Side-chain replacements in a minibinder against MexAM1_META1p0181

The target was MexAM1_META1p0181, an uncharacterized protein from Methylorubrum extorquens, represented by this sequence, possibly a single domain: EPVQDGQLWINTTLFGSVGDVAYFAEVQPRIGNGISQLDQIILRPAVGWKVNDALVLYQGYAYVEDHGMRDNVRIEDRSFQEINWKIGEFSGVKVSSRTRFEQRWQSAGRDVGFRLRENLRFAMPLPKDWGGVSAVGWTELFVALNDTDWGTRAGFDRVRAFIGLELPIGGKSTVEIGYLNQTARTQASGIELDHILSLNLFVRY

The starting design was a helical minibinder of 83 residues: MSEEEFKKAAEKVLEKLKEILKKYKDNDPEKLALAFSGVSVAYAAGEDAEKKVEEILKDLDLSEEQKEIVRDFADLFKDILFN

Predicted complex (target, then binder):
Amino acid sequence: EPVQDGQLWINTTLFGSVGDVAYFAEVQPRIGNGISQLDQIILRPAVGWKVNDALVLYQGYAYVEDHGMRDNVRIEDRSFQEINWKIGEFSGVKVSSRTRFEQRWQSAGRDVGFRLRENLRFAMPLPKDWGGVSAVGWTELFVALNDTDWGTRAGFDRVRAFIGLELPIGGKSTVEIGYLNQTARTQASGIELDHILSLNLFVRY
Amino acid sequence: MSEEEFKKAAEKVLEKLKEILKKYKDNDPEKLALAFSGVSVAYAAGEDAEKKVEEILKDLDLSEEQKEIVRDFADLFKDILFN
């Protein structure tokens, strides 16, 4: 049987650009154990290049604190390369992809972990009397490419599925809120299933 | 936590979030970013949230209004989860 948890994820991402140089920076605490206790904090800056109106390439870094046990904070550093691709619009539904390749260093071990993740996002603007709100769904699949001495194994790592709404809040900025389900491989129990209330603030300059 | 328990907890958080956001009615993205930062600090600090918030605010170049926004949301969200 999978272990289940309920979580609250609160994310703020700032996006901007100067000419063809793009950037983002984000801060994301994740509250777990039935929305009672800090599970992780993630800080993620990135700098990138606008190849065209549909395609942005990023090189970024993430700092992750894993607070599973109070005395056992693990630190993970990540370098990543990311492709953001606005695939198109089909029958009023905007489709986009985010591909991210990660190199992961974890304080509990010495091996570098390599992970690929692919996010596919669908956004449908709702009728105009909703004030610019869109219905949003997305999925993300994570695949680890190697075993590490700190607990990862090659193969399936986790999958996420989101459904919710994206609301305008000023200028190009939005709030995305909804239900996120995560199914993740664990070292000890095999599978963890997380129910997540996901709150995302996207500040776009 | 069961799916039904999660639903009840999520509804409580959403209700309190709406009350918090009414305080800053203009939906200003910077104010919301400050609010989310305050919640983040409160969760990281746990029972010492007030002390940790003040320690972090001391090192940041924020206006007094901006500091108060962080404090308000940290306090309110702590009341939601630790009360």
């Amino acid at each position: 049987e999978p272990v289940q948890d309920g979580q609250l994820w609160i994310n703020t991402t700032l996006f901007g650009s100067v000419g063809d140089v793009a950037y983002f920076a984000e801060v994301q605490p994740r509250i777990g154990n039935g929305i009672s206790q800090l599970d992780q904090i993630i800080l993620r800056p990135a700098v990138g290049w606008k190849v065209n109106d549909a395609l942005v390439l990023y090189q970024g870094y993430a700092y992750v604190e894993d607070h599973g046990m109070r005395d056992n904070v693990r630190i993970e550093d990540r370098s990543f390369q990311e492709i953001n691709w606005k695939i198109g619009e089909f029958s009023g539904v905007k489709v986009s992809s985010r591909t991210r390749f990660e190199q992961r260093w974890q304080s509990a071990g010495r091996d570098v972990g390599f992970r690929l993740r692919e996010n596919l996002r669908f956004a449908m603007p709702l009728p105009k009397d909703w004030g610019g709100v869109s219905a949003v769904g997305w999925t993300e699949l994570f695949v680890a490419l190697n075993d590490t001495d700190w607990g990862t194994r090659a193969g399936f790592d986790r999958v996420r599925a989101f459904i919710g709404l994206e609301l305008p809040i000023g200028g190009k900025s939005t709030v995305e809120i909804g239900y996120l389900n995560q199914t993740a491989r664990t070292q000890a129990s095999g599978i963890e299933l997380d129910h997540i209330l996901s709150l995302n603030l996207f500040v776009r300059y | 936590m069961s799916e039904e328990e999660f639903k009840k907890a999520a509804e409580k958080v959403l209700e309190k979030l709406k009350e918090i956001l009414k305080k800053y009615k203009d939906n200003d993205p910077e104010k919301l970013a400050l609010a989310f930062s305050g919640v983040s600090v409160a969760y990281a600090a746990g029972e010492d949230a007030e002390k940790k918030v003040e320690e972090i605010l001391k090192d940041l170049d924020l206006s007094e209004e901006q500091k108060e926004i962080v404090r308000d949301f940290a306090d309110l969200f702590k009341d939601i989860l630790f009360n």

The site lay mostly on the target's strands and was largely hydrophobic. The binder's first helix rested on target I35, I177, L197 and L199, its second on target I10, P29, L201 and V203, and its fourth on target L8 and I10. All the structures and binding outcomes here were computed, and none was measured.

The first mutant combined three replacements in the binder: Y24F in the first helix, and I80V and F82K in the fourth. Neither Y24 nor I80 had a steady contact with the target, and F82 only grazed target S36. Where these replacements were made, predicted affinity climbed sharply, and the mutant became the best design so far. F24 now lay against target I169 and L201, and V80 against target I31 and I35, while K82 still only brushed target S36. Losing the tyrosine hydroxyl probably suited those greasy neighbors, and the shorter valine may have let its helix settle, but no single replacement could be credited.

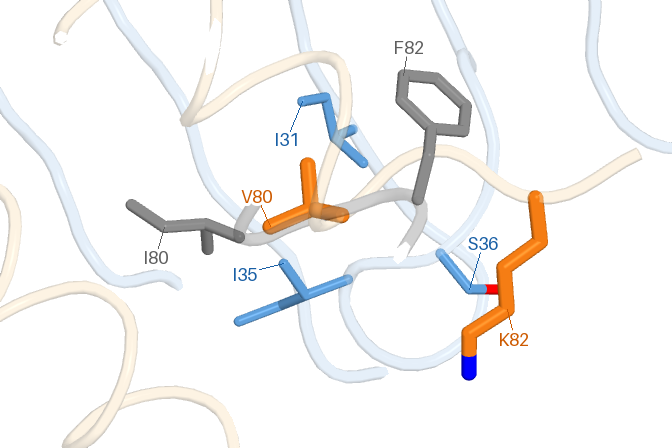
Binder I80V and F82K with target I31, I35 and S36, the old binder overlaid on the new pose, showing old side chains in gray, new ones in orange and target residues in blue. Here and below, any dashes link polar atoms that lie close in one sampled model; some don't hold up in repeat predictions, and the text doesn't count them.

The next mutant paired E30I, in the second helix, with V80K. Binder E30 had touched target V203 and Y205, and V80 had sat on target I31 and I35. Relative to the best design so far, the pair made a far poorer predicted binder and was dropped. The model could no longer place the binder reliably. A charged lysine beside the target's isoleucines was a plausible cause, though E30I may have contributed.

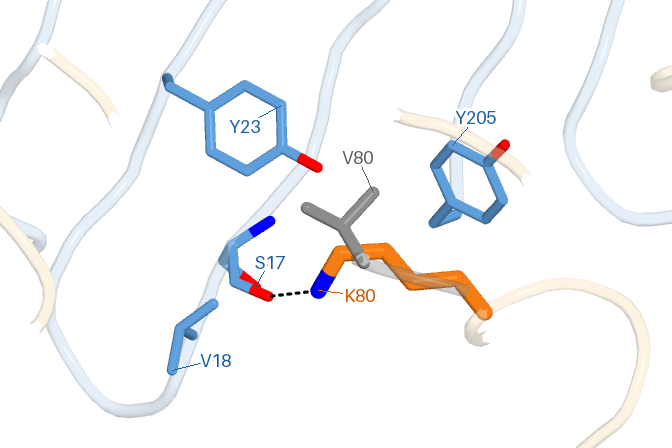
Binder V80K with target S17, V18, Y23 and Y205, the old binder overlaid on the new pose.

S37D and V80F came together, replacing a second-helix serine that lay on target V27 and the valine beside target I31 and I35. The short version: much worse predicted binding, so neither was kept. The binder shifted, D37 formed a hydrogen bond with target T12, and F80 held target I35 but not I31. The first helix lost contacts with target L8, I177 and L199, which probably cost more than the hydrogen bond repaid.

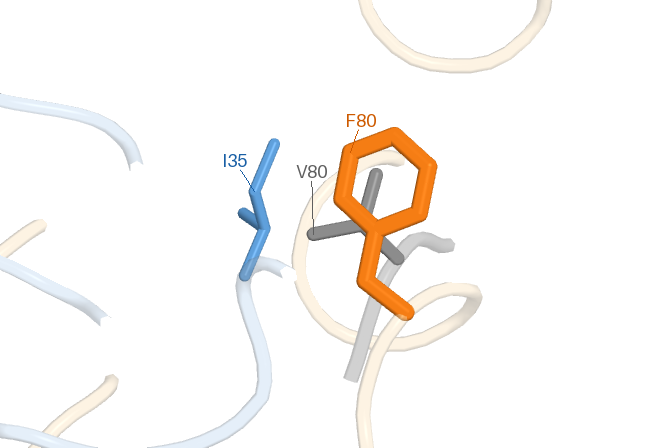
Binder V80F with target I35, the old binder overlaid on the new pose.

L81Y changed a fourth-helix leucine that rested on target I31 and Q37. Carrying it, the modelled complex appeared far less stable than with the best design so far, and the leucine stayed. Y81 kept only target I31, and binder L14 came away from target I177. A rigid ring with a polar tip may have fitted this spot less well than leucine.

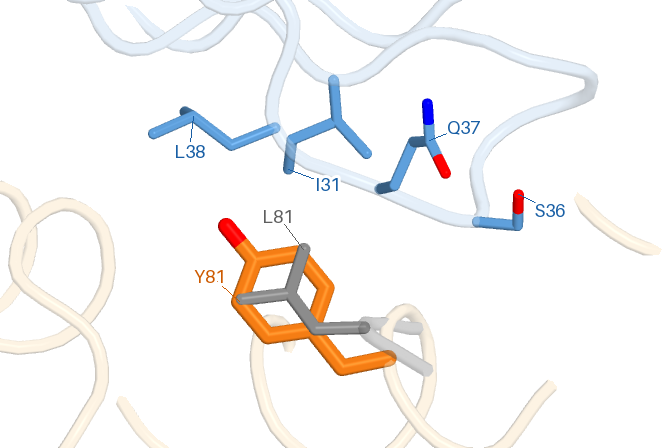
Binder L81Y with target I31, S36, Q37 and L38.

A10L enlarged a first-helix alanine that just reached target I35 and L197. Where it was made, predicted affinity fell steeply, and it was discarded. L10 pressed on both residues, but binder F6, V13 and L14 lost target H195, L197 and I177, respectively. In this background, the local gain seemed to come at the expense of the rest of the helix.

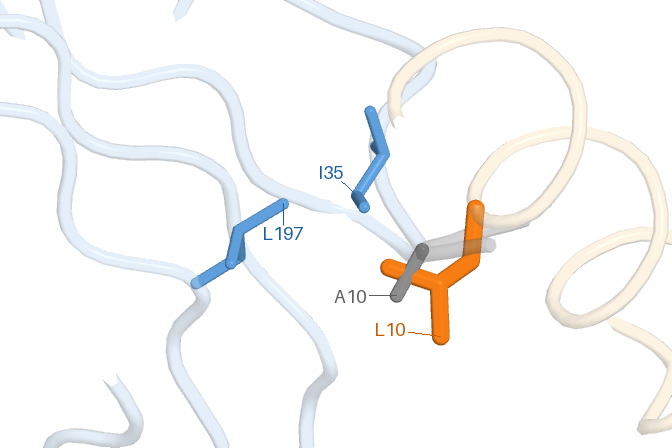
Binder A10L with target I35 and L197.

E30Y replaced the binder glutamate lying against target V203 and Y205. Relative to the best design so far, it gave a better predicted binder and was carried forward. Y30 kept target Y205 and reached target L14 in place of V203. Because it came alone, this replacement earned the credit. An aromatic ring probably suited a leucine and a tyrosine better than a carboxylate, which is costly to take out of water.

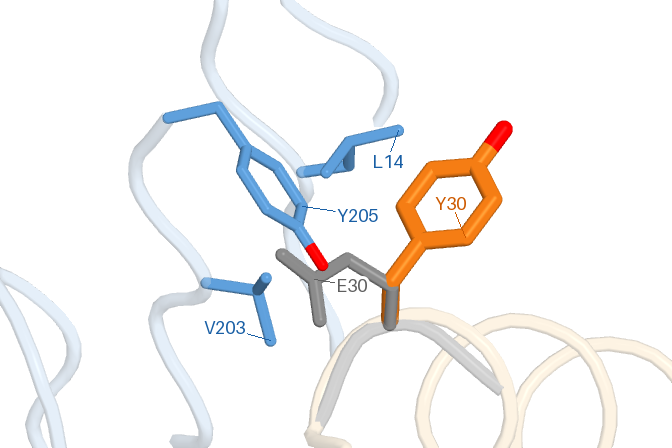
Binder E30Y with target L14, V203 and Y205.

Another mutant combined A10Y, A33V and K82T. Binder A10 had skimmed target I35 and L197, A33 in the second helix had touched target V203, and K82 by now lay against target S36, with a hydrogen bond between their backbones. In short, binding was expected to be much worse, and all three were dropped. No dependable pose emerged. Either enlarged alanine could have crowded the interface, but there were no contacts to settle the cause.

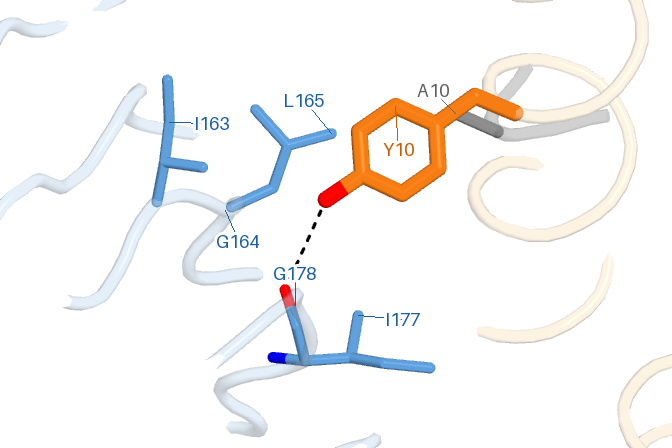
Binder A10Y with target I163, G164, L165, I177 and G178, the old binder overlaid on the new pose.

F77L and L81I both altered the fourth helix, where F77 had covered target I10, P29 and I31, and L81 had met target I31 and Q37. With this pair, the modelled complex appeared about as stable as before, and the best design so far stood. L77 only grazed target I10, while I81 touched target I31 and L38. New contacts elsewhere, including binder V80 on target L8, may have made up for the missing ring.

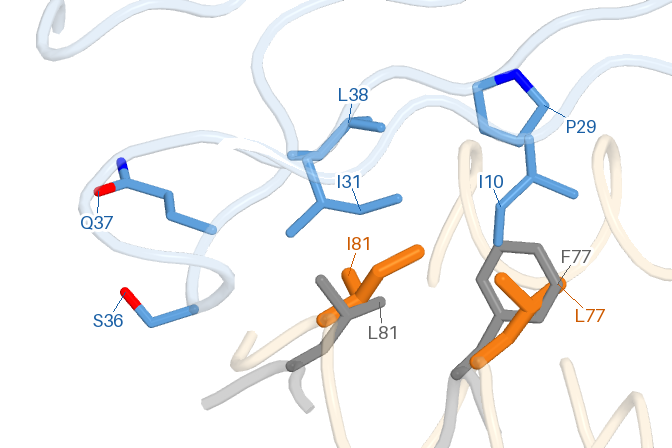
Binder F77L and L81I with target I10, P29, I31, Q37 and L38.

L21F came with N27Q. Binder L21, in the first helix, had rested on target V175, while N27 sat in a loop without a steady target partner. With both in place, predicted affinity edged up, and both were kept. F21 lay on target L167 and I169 instead, and Q27 still made no lasting contact. The ring's reach across hydrophobic side chains was the likelier source of this slight gain, although it was not tested alone.

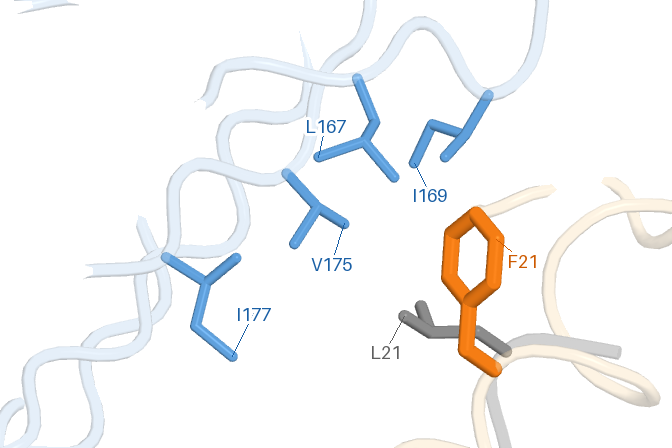
Binder L21F with target L167, I169, V175 and I177.

A10F, L17F and V41I each added bulk. Binder A10 had been at the edge of target I35 and L197, L17 had lain on target L199, and V41 had brushed target V27, I41 and L43. The result was a predicted binder roughly equivalent to the best design so far, and it was not adopted. F10 met target I35, I196 and L197, F17 spread over target V175, I177 and L199, and binder I41 settled on target V27 and L43. Binder F6, L14 and Y30 each gave up contact, so gains and losses may have cancelled. In this company, position 10 could evidently hold a large residue.

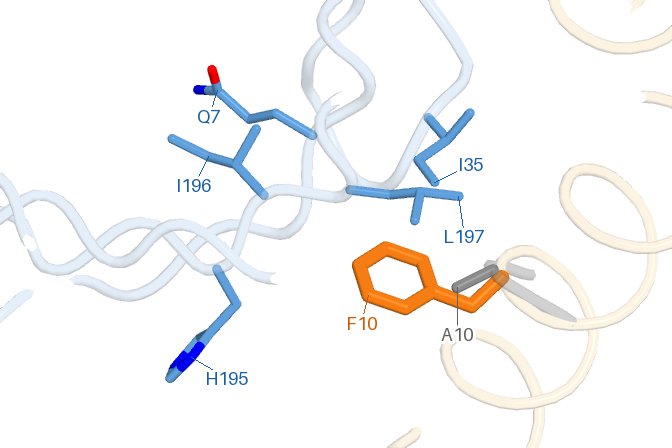
Binder A10F with target Q7, I35, H195, I196 and L197.

V13W and F36L replaced a first-helix valine on target L8 and L197 and a second-helix phenylalanine on target L201. The short version for this pair: binding was predicted to be far weaker, and neither went forward. The binder's placement became uncertain. Tryptophan may have been too bulky, or leucine too small to stand in for the ring, but the effects could not be separated.

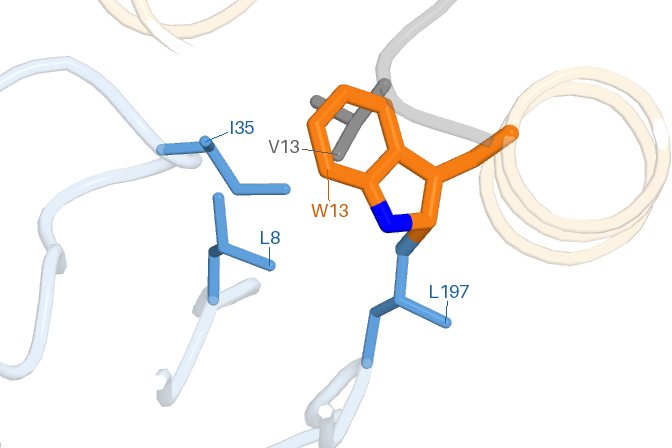
Binder V13W with target L8, I35 and L197.

V13I added one carbon to that same valine beside target L8 and L197. Carrying it, the modelled complex looked about as stable as before, so valine stayed. I13 kept both partners and added target I35, while binder P29 lost target V203. The position seemed to tolerate a slightly larger branched side chain without profiting from it.

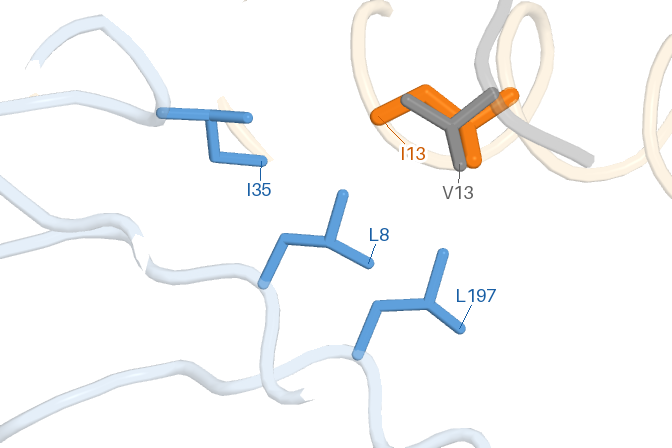
Binder V13I with target L8, I35 and L197.

V80K was then paired with L81I. Both old residues had touched target I31, with V80 also on target I35 and L81 on target Q37. Where these replacements were made, predicted affinity dropped, and they were set aside. K80 stretched along target I31, I35, S36 and Q37, and its backbone formed a hydrogen bond with that of target L38, but I81 had no steady contact. Placing a charge by hydrophobic residues, or losing the packing at position 81, may have outweighed the added contacts.

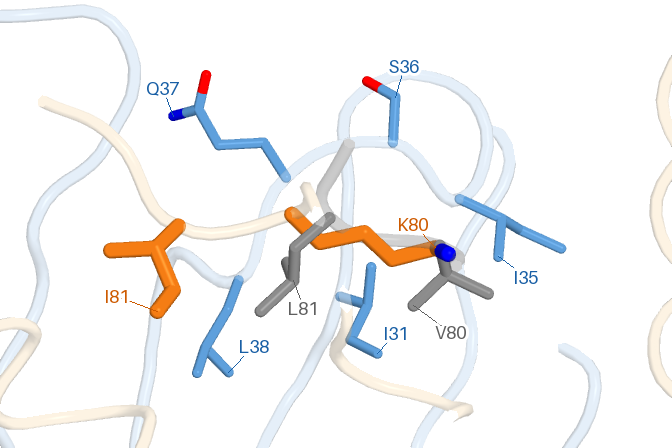
Binder V80K and L81I with target I31, I35, S36, Q37 and L38, the old binder overlaid on the new pose.

A44W replaced a second-helix alanine that sat on target L38 and I41. Relative to the best design so far, it made an equivalent predicted binder and was not kept. W44 retained those partners and extended to target D39, Q40, E65 and H67, while binder L81 traded target I31 for L38. The newly covered residues were polar or charged and probably offered a large ring little reward.

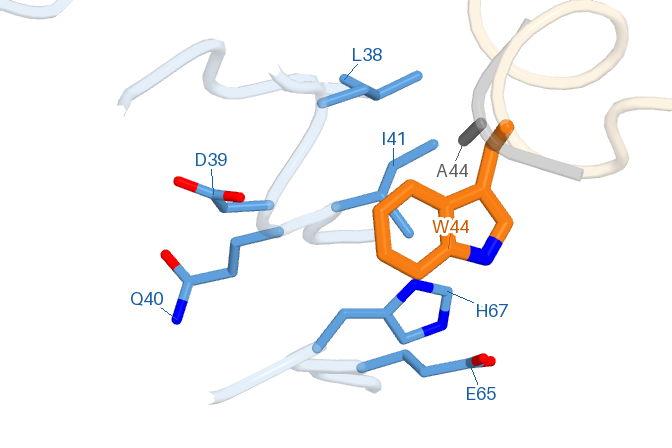
Binder A44W with target L38, D39, Q40, I41, E65 and H67.

F21L, Y30I and V80N were made together. Binder F21 had touched target L167 and I169, Y30 target L14 and Y205, and V80 target I31 and I35. Put briefly, predicted binding was worse, and the mutant was dropped. L21 returned to target V175, I30 kept only target Y205, and N80 only target I35. Losing the rings and setting an amide against an isoleucine could each have played a part.

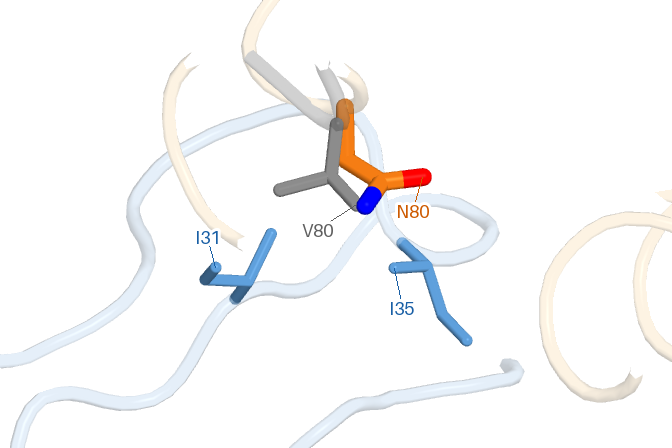
Binder V80N with target I31 and I35.

L81V shortened the binder leucine on target I31 and Q37. Carrying it, the modelled complex appeared much less stable than with the best design so far, and it was rejected. V81 lost both partners and merely brushed target L38, which binder A44 no longer touched. Valine was probably too short to span the gap.

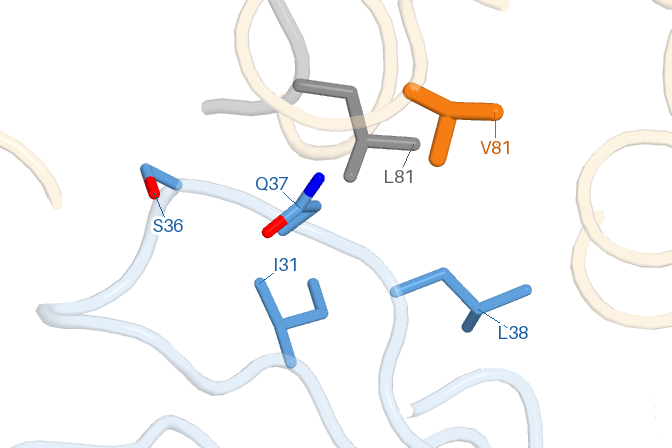
Binder L81V with target I31, S36, Q37 and L38.

F6Q, A10V and S37Y formed another mutant. Binder F6, in the first helix, had nestled among target G6, I35, Y179, H195 and I196. Binder A10 had lightly touched target I35 and L197, and S37 had lain on target V27. Where all three were made, predicted affinity plunged, and none was kept. The model found no convincing bound arrangement. Swapping a well-surrounded ring for a polar side chain was one likely cause, and crowding at position 10 or 37 was another.

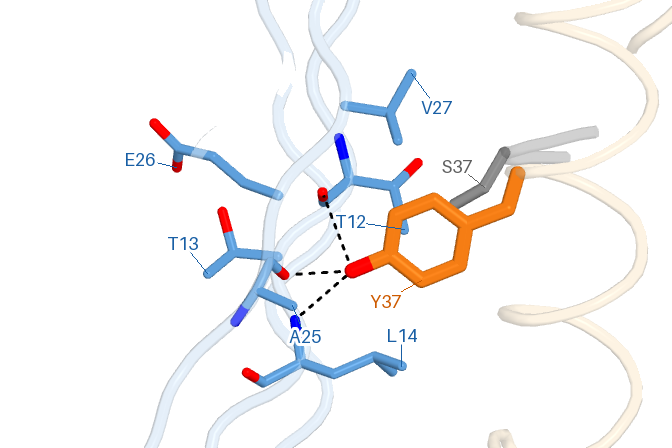
Binder S37Y with target T12, T13, L14, A25, E26 and V27.

The best design overall carried L21F, Y24F, N27Q, E30Y, I80V and F82K. Its interface was modelled with confidence, and it was predicted to bind far better than the starting design. Its sequence was: MSEEEFKKAAEKVLEKLKEIFKKFKDQDPYKLALAFSGVSVAYAAGEDAEKKVEEILKDLDLSEEQKEIVRDFADLFKDVLKN

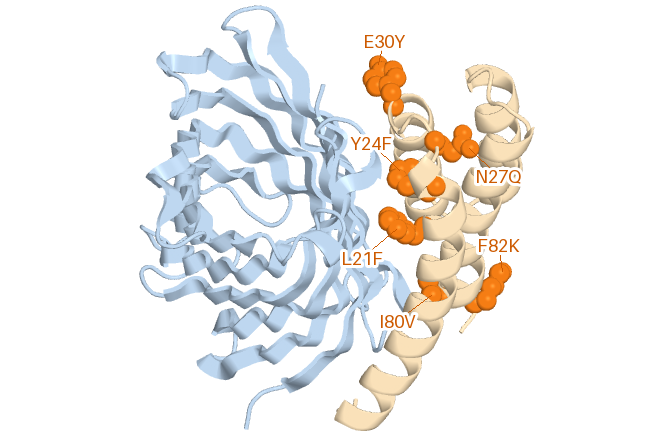
The whole final complex, with the target in pale blue, the binder in pale orange and the side chains that differ from the start as orange spheres.

Against this target, the predictions favored hydrophobic side chains spread along three binder helices. In the first, F6, V13, L14 and L17 covered the target strand running from H195 to L199, and phenylalanines at 21 and 24 gathered around target I169. In the second, F36 lay on target L201, and tyrosine at 30, against target L14 and Y205, gave the only gain traced to a single replacement. In the fourth, F77, V80 and L81 surrounded target I31. The favored choices there were a compact nonpolar residue at 80 and leucine at 81, although isoleucine at 81 was tolerated alongside F77L.

The predictions argued most directly against tyrosine or valine at binder position 81 and against leucine alone at 10. Lysine, asparagine or phenylalanine at 80, isoleucine at 30, aspartate or tyrosine at 37, tryptophan at 13 and loss of the ring at 6 or 36 were also suspect, though each was tested only with other replacements. Extra bulk at 13 or 44 added contacts without a predicted benefit. On the whole, the predictions favored side chains that matched the nearby hydrophobic surface while leaving the rest of the binder seated.